# Variants of a minibinder against ApaG

The target was the protein ApaG from *Nitrosomonas eutropha*. Its binding site consisted mostly of β-strands, with neighbouring loops and a little helix.

Target sequence: MKNDQKYDIKVQVRTTYLQDQSDPAQEQYVFAYTITINNIGSVASQLVSRHWIITGGDGETREVRGLGVVGEQPLLKPGESFEYTSGTAISSIAGSMKGSYQMVAEDGFHFSVEIPEFILSVPRVLH

Starting binder, 74 residues: GRPKKQYTLIAVGIVHDAEKNIDIRLPASVTVQVPADASERETRRAIRFARRLLAKLVQLQQEELRRRIRRAAQ

Predicted structure:
Amino acid sequence: MKNDQKYDIKVQVRTTYLQDQSDPAQEQYVFAYTITINNIGSVASQLVSRHWIITGGDGETREVRGLGVVGEQPLLKPGESFEYTSGTAISSIAGSMKGSYQMVAEDGFHFSVEIPEFILSVPRVLH
Amino acid sequence: GRPKKQYTLIAVGIVHDAEKNIDIRLPASVTVQVPADASERETRRAIRFARRLLAKLVQLQQEELRRRIRRAAQ
Repeated sequence: MKNDQKYDIKVQVRTTYLQDQSDPAQEQYVFAYTITINNIGSVASQLVSRHWIITGGDGETREVRGLGVVGEQPLLKPGESFEYTSGTAISSIAGSMKGSYQMVAEDGFHFSVEIPEFILSVPRVLH
Repeated sequence: GRPKKQYTLIAVGIVHDAEKNIDIRLPASVTVQVPADASERETRRAIRFARRLLAKLVQLQQEELRRRIRRAAQ
């Protein structure tokens, strides 16, 4: 599908609770999150850096900043996607993440892509 | 807040898709933060945890992709 917007990056997130990597007795709850980044704009854009804000169940936050993702700064041509998986731990059965990617388009324009808050929660067991 | 050191560990899983005769890359990472004044032992423990988690992320993504490839081939 064609898009007349120059700068338009779609971000999708899915999460998985990793029970066998978690230790509830030590209040350690481990999650995987898989990010798919799709350039639906008309100008190629490079991911430069990431910024995450991770909020625990008690409202306490921590931040992660870094160059690239998974050791790469992918250049996404129009229509291209990049997918990666990362992991994090929180000290409660529920928390959240939000953040942004810092992008540079091939025409030199700098822009941020917001990643709306998503929930990290331990699945409920139904009997 | 207290100063922290940050470590990012990276791995790339590979799954061969025999029907398409290609290798599919599955990049993964784990970032851990430790207090800047953490002991060497505390730092090594954090990195060991990150390595174990990273290996699990790669394993899970490979298993998931292999299931998808098998289902598509049926």

The binder's second strand paired with the target backbone at Thr85 to Gly87. The binder's strands also met target Val64, Val70 and Arg50, while its helix lay over target Val30 and Ala32 and reached Asp20 and Arg14. All structures and binding effects described here were predicted by computation, and none was measured.

## Trial 1: T8N+T31D

Predicted binding after T8N+T31D was stronger, and this variant became the best design so far. On the binder's second strand, Thr31 had hydrogen-bonded to target Arg50. Asp31 made a salt bridge instead and still rested against target Val64. Binder Asn8, on the first strand, only grazed the target. Charge pairing was a plausible source of the gain, although neither edit was tested alone.

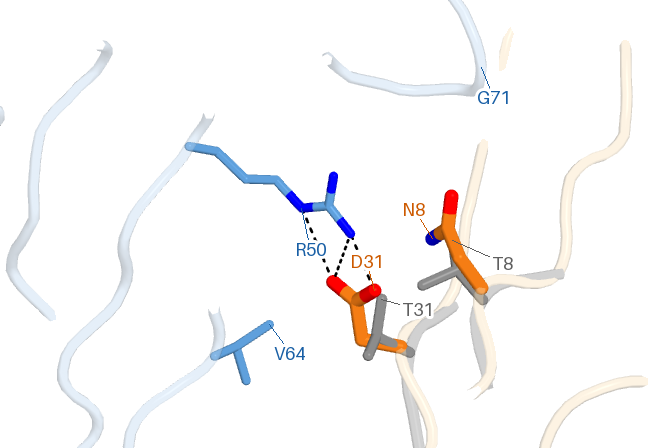
T31D and T8N, with old side chains in gray, new ones in orange, and target Arg50, Val64 and Gly71 in blue. In every panel, a dashed line is a polar contact in that particular model; the discussion ignores those that don't recur across predictions.

## Trial 2: K4M+N8T+K20E+D31T

The K4M+N8T+K20E+D31T variant was predicted to bind about as tightly as the best design so far, and was not kept. Binder positions 4 and 20 made no lasting contact. Restoring binder Thr31 traded the salt bridge with target Arg50 for a hydrogen bond, while binder Ser29 regained a hydrogen bond to target Ser86. The salt bridge therefore appeared dispensable in this combination.

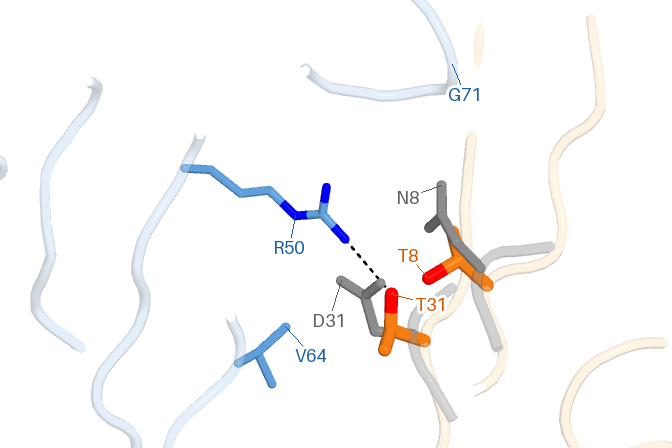
D31T and N8T beside target Arg50, Val64 and Gly71.

## Trial 3: I10V+D31T+Q61L+A73R

With I10V+D31T+Q61L+A73R, modelled binding suffered greatly, and the edits were dropped. Beforehand, binder Ile10 had touched target Val70, Asp31 had paired with target Arg50, and Gln61 had hydrogen-bonded to target Thr85. The variant could not be placed reliably on the target, so its contacts could not explain the loss.

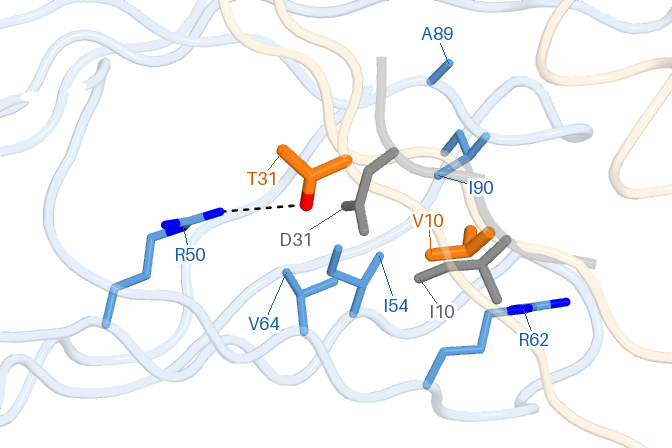
I10V and D31T, with the old binder laid onto the new pose, near target Arg50, Ile54, Arg62, Val64, Ala89 and Ile90.

## Trial 4: S29G+R41E+Q61A+R67E

Computed binding after S29G+R41E+Q61A+R67E was slightly stronger, and all four edits were carried forward. On the second strand, Gly29 gave up serine's contact with target Val70 but kept the backbone hydrogen bonds to target Thr85 and Ser86. In the helix, Ala61 lost glutamine's hold on target Thr85, and positions 41 and 67 stayed clear of the interface. New packing elsewhere may have compensated: binder Leu26 met target Glu83 and Tyr84, and binder Lys56 met target Leu18.

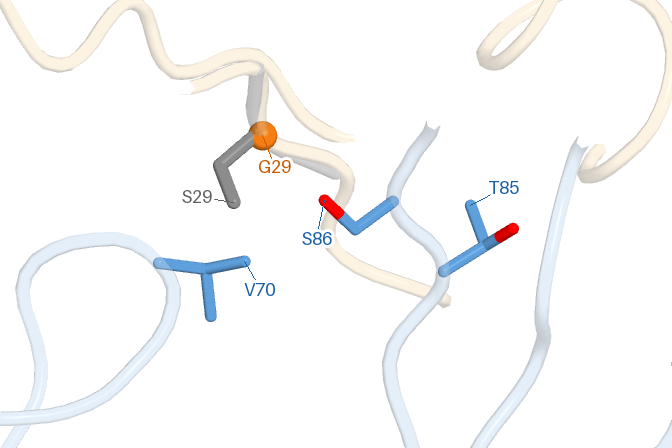
S29G beside target Val70, Thr85 and Ser86.

## Trial 5: I14L+G29S

The I14L+G29S variant was expected to bind about as tightly as the best design so far, which stayed in place. Binder Ser29 recovered its contact with target Val70 and made the same backbone bonds as glycine, while Leu14 lay away from the target. Strand pairing seemed to matter more at position 29 than the choice between these small residues.

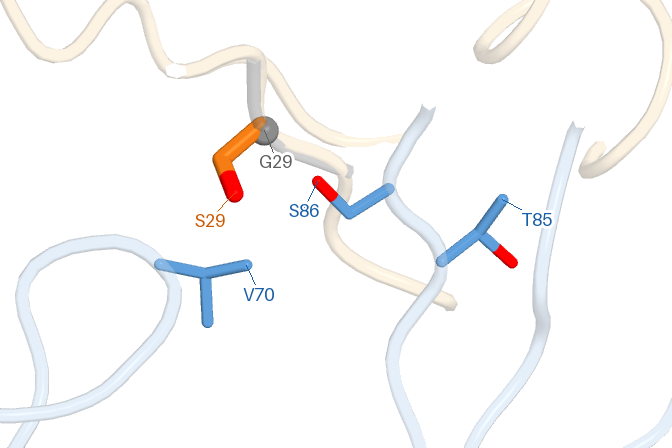
G29S beside target Val70, Thr85 and Ser86.

## Trial 6: L57T+E64D

With L57T+E64D, predicted binding suffered, and the pair was set aside. Leu57 of the binder helix had nestled against target Ala32, Thr85 and Ser86, which the shorter, more polar threonine only brushed. Binder Asp64 preserved the salt bridge to target Arg14 but lay near the like-charged target Glu83. Lost hydrophobic packing was a likely cause, though repulsion could have contributed.

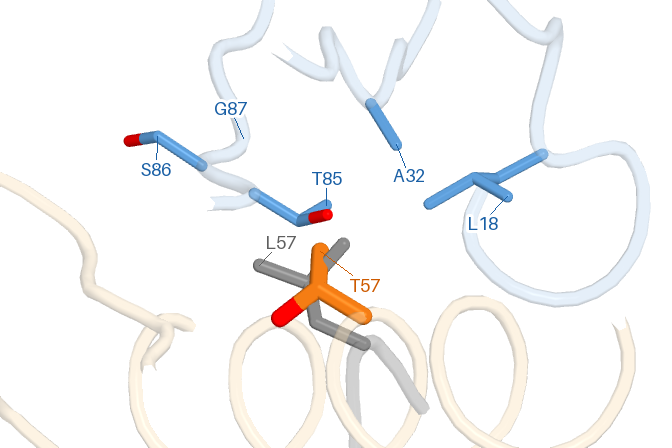
L57T among target Leu18, Ala32, Thr85, Ser86 and Gly87.

## Trial 7: P27L+R52N+K56A+A61Y

Binding after P27L+R52N+K56A+A61Y was predicted to be weaker, and none of the edits was kept. Leu27 on the second strand added contacts with target Glu72 and Phe82, and Tyr61 on the helix lay along target Glu83 to Thr85, hydrogen-bonding to Glu83. Binder position 52 remained marginal. Ala56, however, lost lysine's salt bridge to target Asp20 and its packing against target Leu18. That loss may have outweighed the additions, or the bulkier residues may have fitted less well than their contacts suggested.

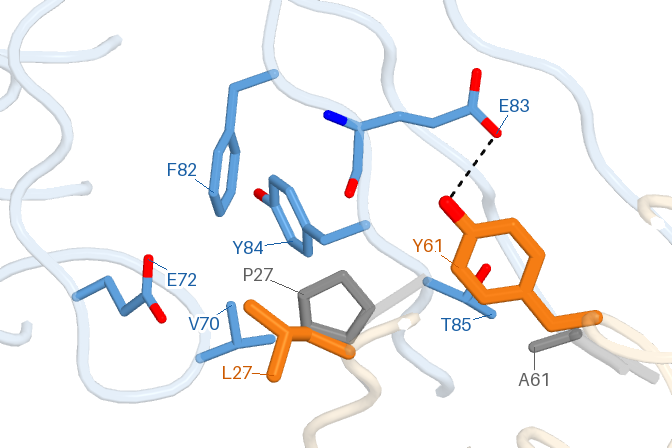
P27L and A61Y with target Val70, Glu72 and Phe82 to Thr85.

## Trial 8: N8T+I10T

The N8T+I10T variant was computed to bind about as tightly as the best design so far, and was not adopted. On the binder's first strand, Thr8 hydrogen-bonded to target Arg50, and Thr10 touched target Val70 as isoleucine had. Threonine shares isoleucine's β-branched shape, which may explain why it served equally well.

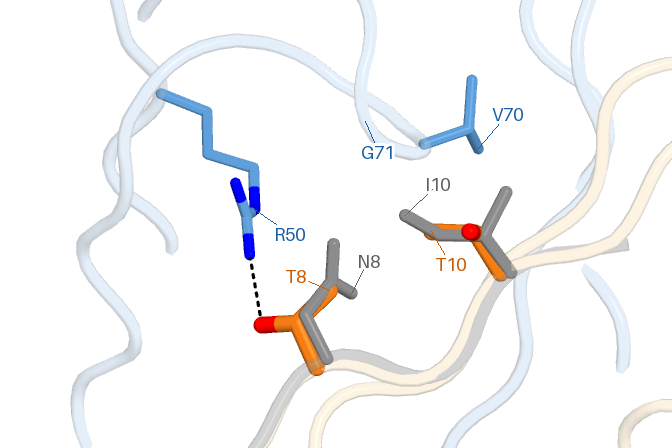
I10T and N8T beside target Arg50, Val70 and Gly71.

## Trial 9: I10T+K20R+E64D+L65M

With I10T+K20R+E64D+L65M, modelled binding improved slightly, making this the best design so far. Binder Thr10 kept its contact with target Val70, and Asp64 kept the bridge to target Arg14 despite approaching target Glu83. Binder Arg20 and Met65 had no stable partners. Elsewhere, binder Pro27 reached target Phe82 and Leu57 reached target Gly87, while binder Leu26 and Phe49 lost some packing. No single edit clearly explained the gain, but the tolerance of Asp64 pointed to L57T as the liability in trial 6.

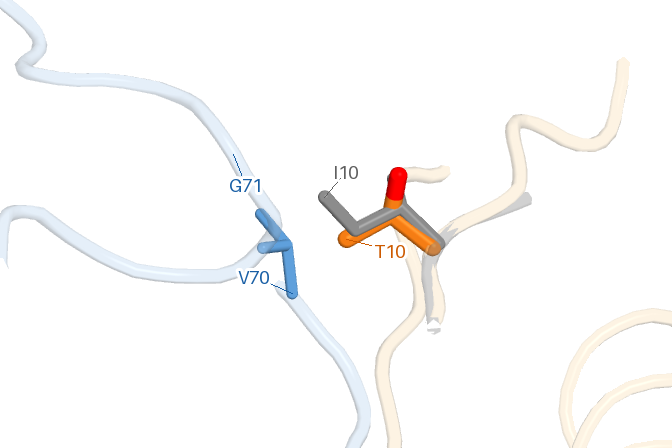
I10T beside target Val70 and Gly71.

## Trial 10: Q6M+D31L+L53N+L60T

Predicted binding after Q6M+D31L+L53N+L60T was far weaker, and the variant was discarded. Leu53 of the helix had covered target Val30 and Gly87, whereas the polar Asn53 met target Gln21 instead. On the binder's strands, Leu31 could not form the salt bridge to target Arg50, and Met6 lost the hydrogen bond to the backbone of target Arg65. Binder position 60 touched only lightly before and after. Because polar and hydrophobic contacts went together, the cost could not be assigned to one edit.

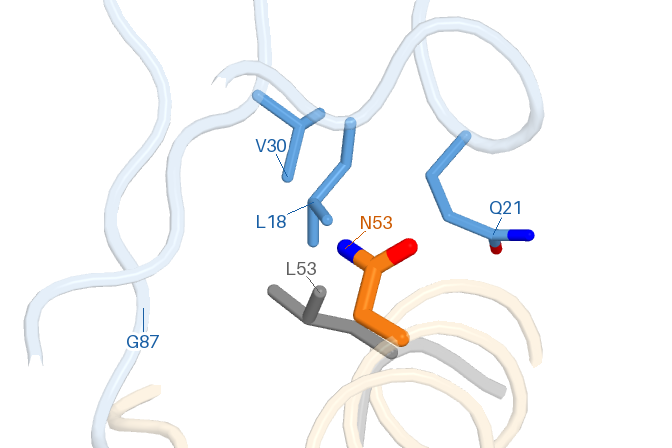
L53N with target Leu18, Gln21, Val30 and Gly87.

## Trial 11: N8T+T10I+E67R+A73R

The N8T+T10I+E67R+A73R variant was predicted to bind about as tightly as the best design so far, and did not replace it. Binder Thr8 gained a hydrogen bond to target Arg50, and Ile10 extended its packing from target Val70 to Gly71. Neither new arginine on the helix engaged the target. Added first-strand contacts again seemed to count for little.

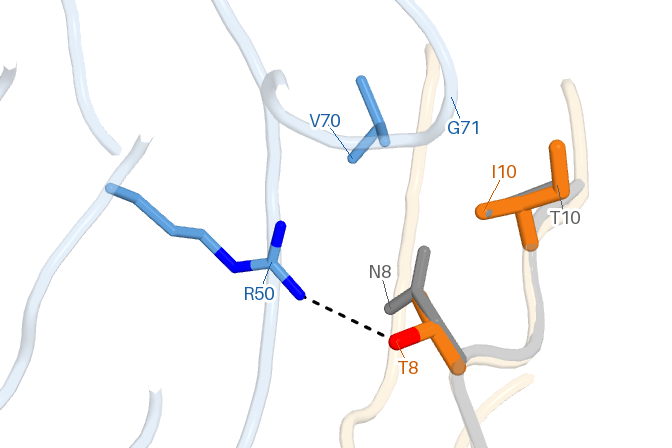
T10I and N8T beside target Arg50, Val70 and Gly71.

## Trial 12: P27N+L57N

With P27N+L57N, computed binding suffered severely, and both edits were dropped. Binder Asn27 retained the backbone pairing with target Thr85 and lay against target Val70, Phe82 and Tyr84, while Asn57 lost leucine's reach to target Ala32 and Gly87. The salt bridge from binder Arg25 to target Glu72 also disappeared. Placing amides against largely nonpolar surfaces probably cost them their bonds to water without supplying replacements.

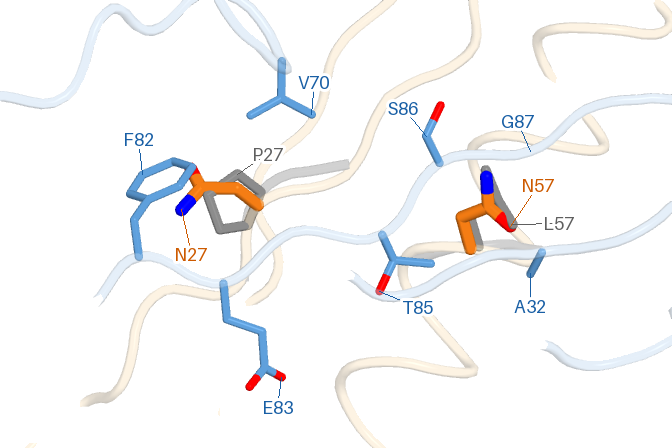
P27N and L57N with target Ala32, Val70, Phe82, Glu83 and Thr85 to Gly87.

## Trial 13: H16R+D64E

Modelled binding after H16R+D64E was about the same, so the best design so far stood. Binder position 16 remained out of contact. In the helix, Glu64 held the salt bridge to target Arg14 and avoided the close approach to target Glu83. Either acid appeared adequate here.

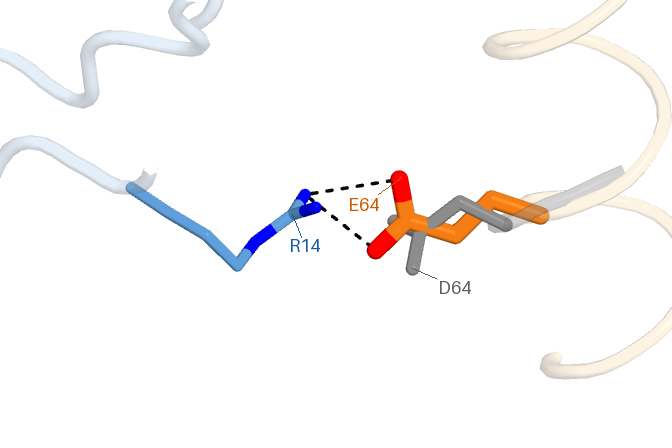
D64E beside target Arg14.

## Trial 14: L57N+R68E

The L57N+R68E variant was expected to bind less tightly than the best design so far, and was not kept. Binder Asn57 again lost contact with target Ala32 and Gly87. Farther along the helix, Glu68 removed both an unfavorable approach to target Arg14 and a salt bridge to target Glu83. Although never isolated, each polar replacement of Leu57 had accompanied a decline, suggesting a need for a hydrophobic side chain.

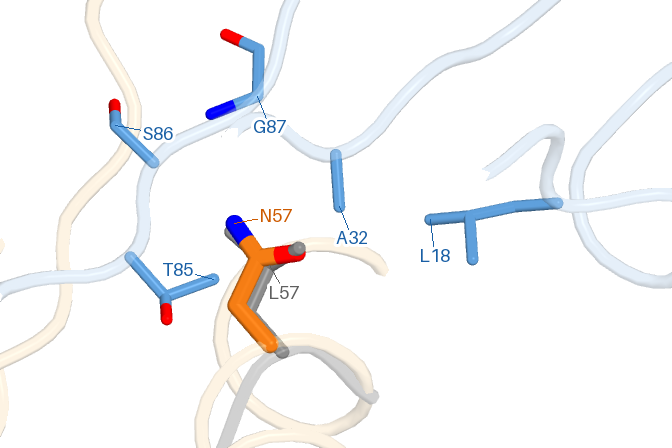
L57N among target Leu18, Ala32, Thr85, Ser86 and Gly87.

## Trial 15: T10I+G29S

With T10I+G29S, predicted binding was essentially unaffected, and the edits were not carried forward. Binder Ile10 and Ser29 both rested on target Val70, and the backbone bonds to target Thr85 and Ser86 persisted. Both positions again seemed tolerant of these modest exchanges.

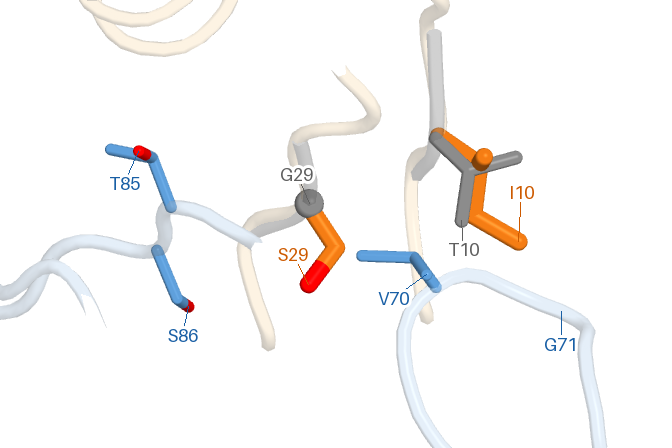
G29S and T10I with target Val70, Gly71, Thr85 and Ser86.

## Trial 16: Q6E+A28Q+G29N+L60Y

Computed binding after Q6E+A28Q+G29N+L60Y was far weaker, and the variant was set aside. Binder Asn29 added hydrogen bonds to target Ser86 and Gly87, and Tyr60 bonded to target Arg14 and Thr16, while Gln28 only skimmed the surface. However, binder Glu6 lost the bond to the backbone of target Arg65, Lys56 lost target Leu18, and Leu57 lost target Thr85. The large tyrosine may have displaced its helix neighbours, but the contacts did not single out a cause.

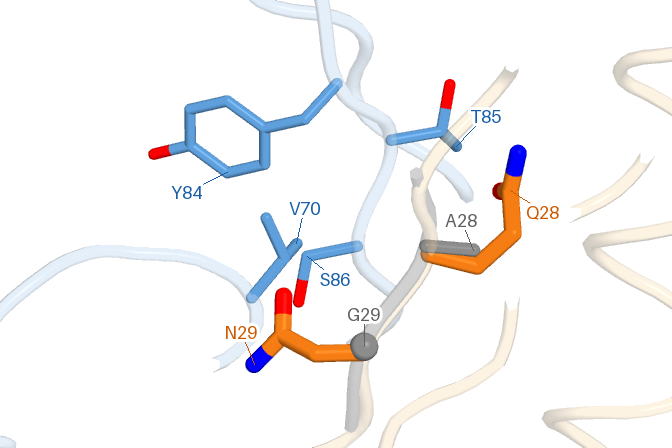
G29N and A28Q with target Val70, Tyr84, Thr85 and Ser86.

## The resulting design

The best design overall came from trial 9 and was predicted to bind far better than the start, from which it differed by T8N+I10T+K20R+S29G+T31D+R41E+Q61A+E64D+L65M+R67E. Its interface was modelled with confidence.

Final sequence: GRPKKQYNLTAVGIVHDAERNIDIRLPAGVDVQVPADASEEETRRAIRFARRLLAKLVQLAQEDMRERIRRAAQ

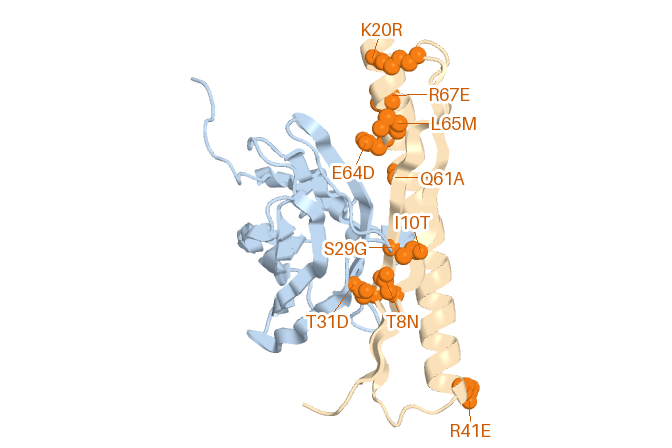
The final complex, with the target in pale blue, the binder in pale orange, and side chains that differ from the start as orange spheres.

## What ApaG asked of a binder

The predictions favored a strand paired with target Thr85 and Ser86 through binder positions 27 and 29, with proline at the former and glycine or serine at the latter. On the helix they favored leucine at 57, over target Ala32 and Thr85 to Gly87. With less evidence, they also favored Leu53 against target Val30 and Lys56 paired with target Asp20.

Around this core, the preferred models placed binder Gln6 at the backbone of target Arg65, Arg25 at target Glu72, aspartate or threonine at 31 against target Arg50, and either acid at 64 beside target Arg14. Isoleucine and threonine both served at binder position 10, against target Val70.

The predictions disfavored combinations that put polar residues at binder positions 53 or 57, or removed the polar contacts of Gln6 or Lys56. Extra contacts from a tyrosine at binder position 60 or 61 did not rescue variants that had given up those interactions.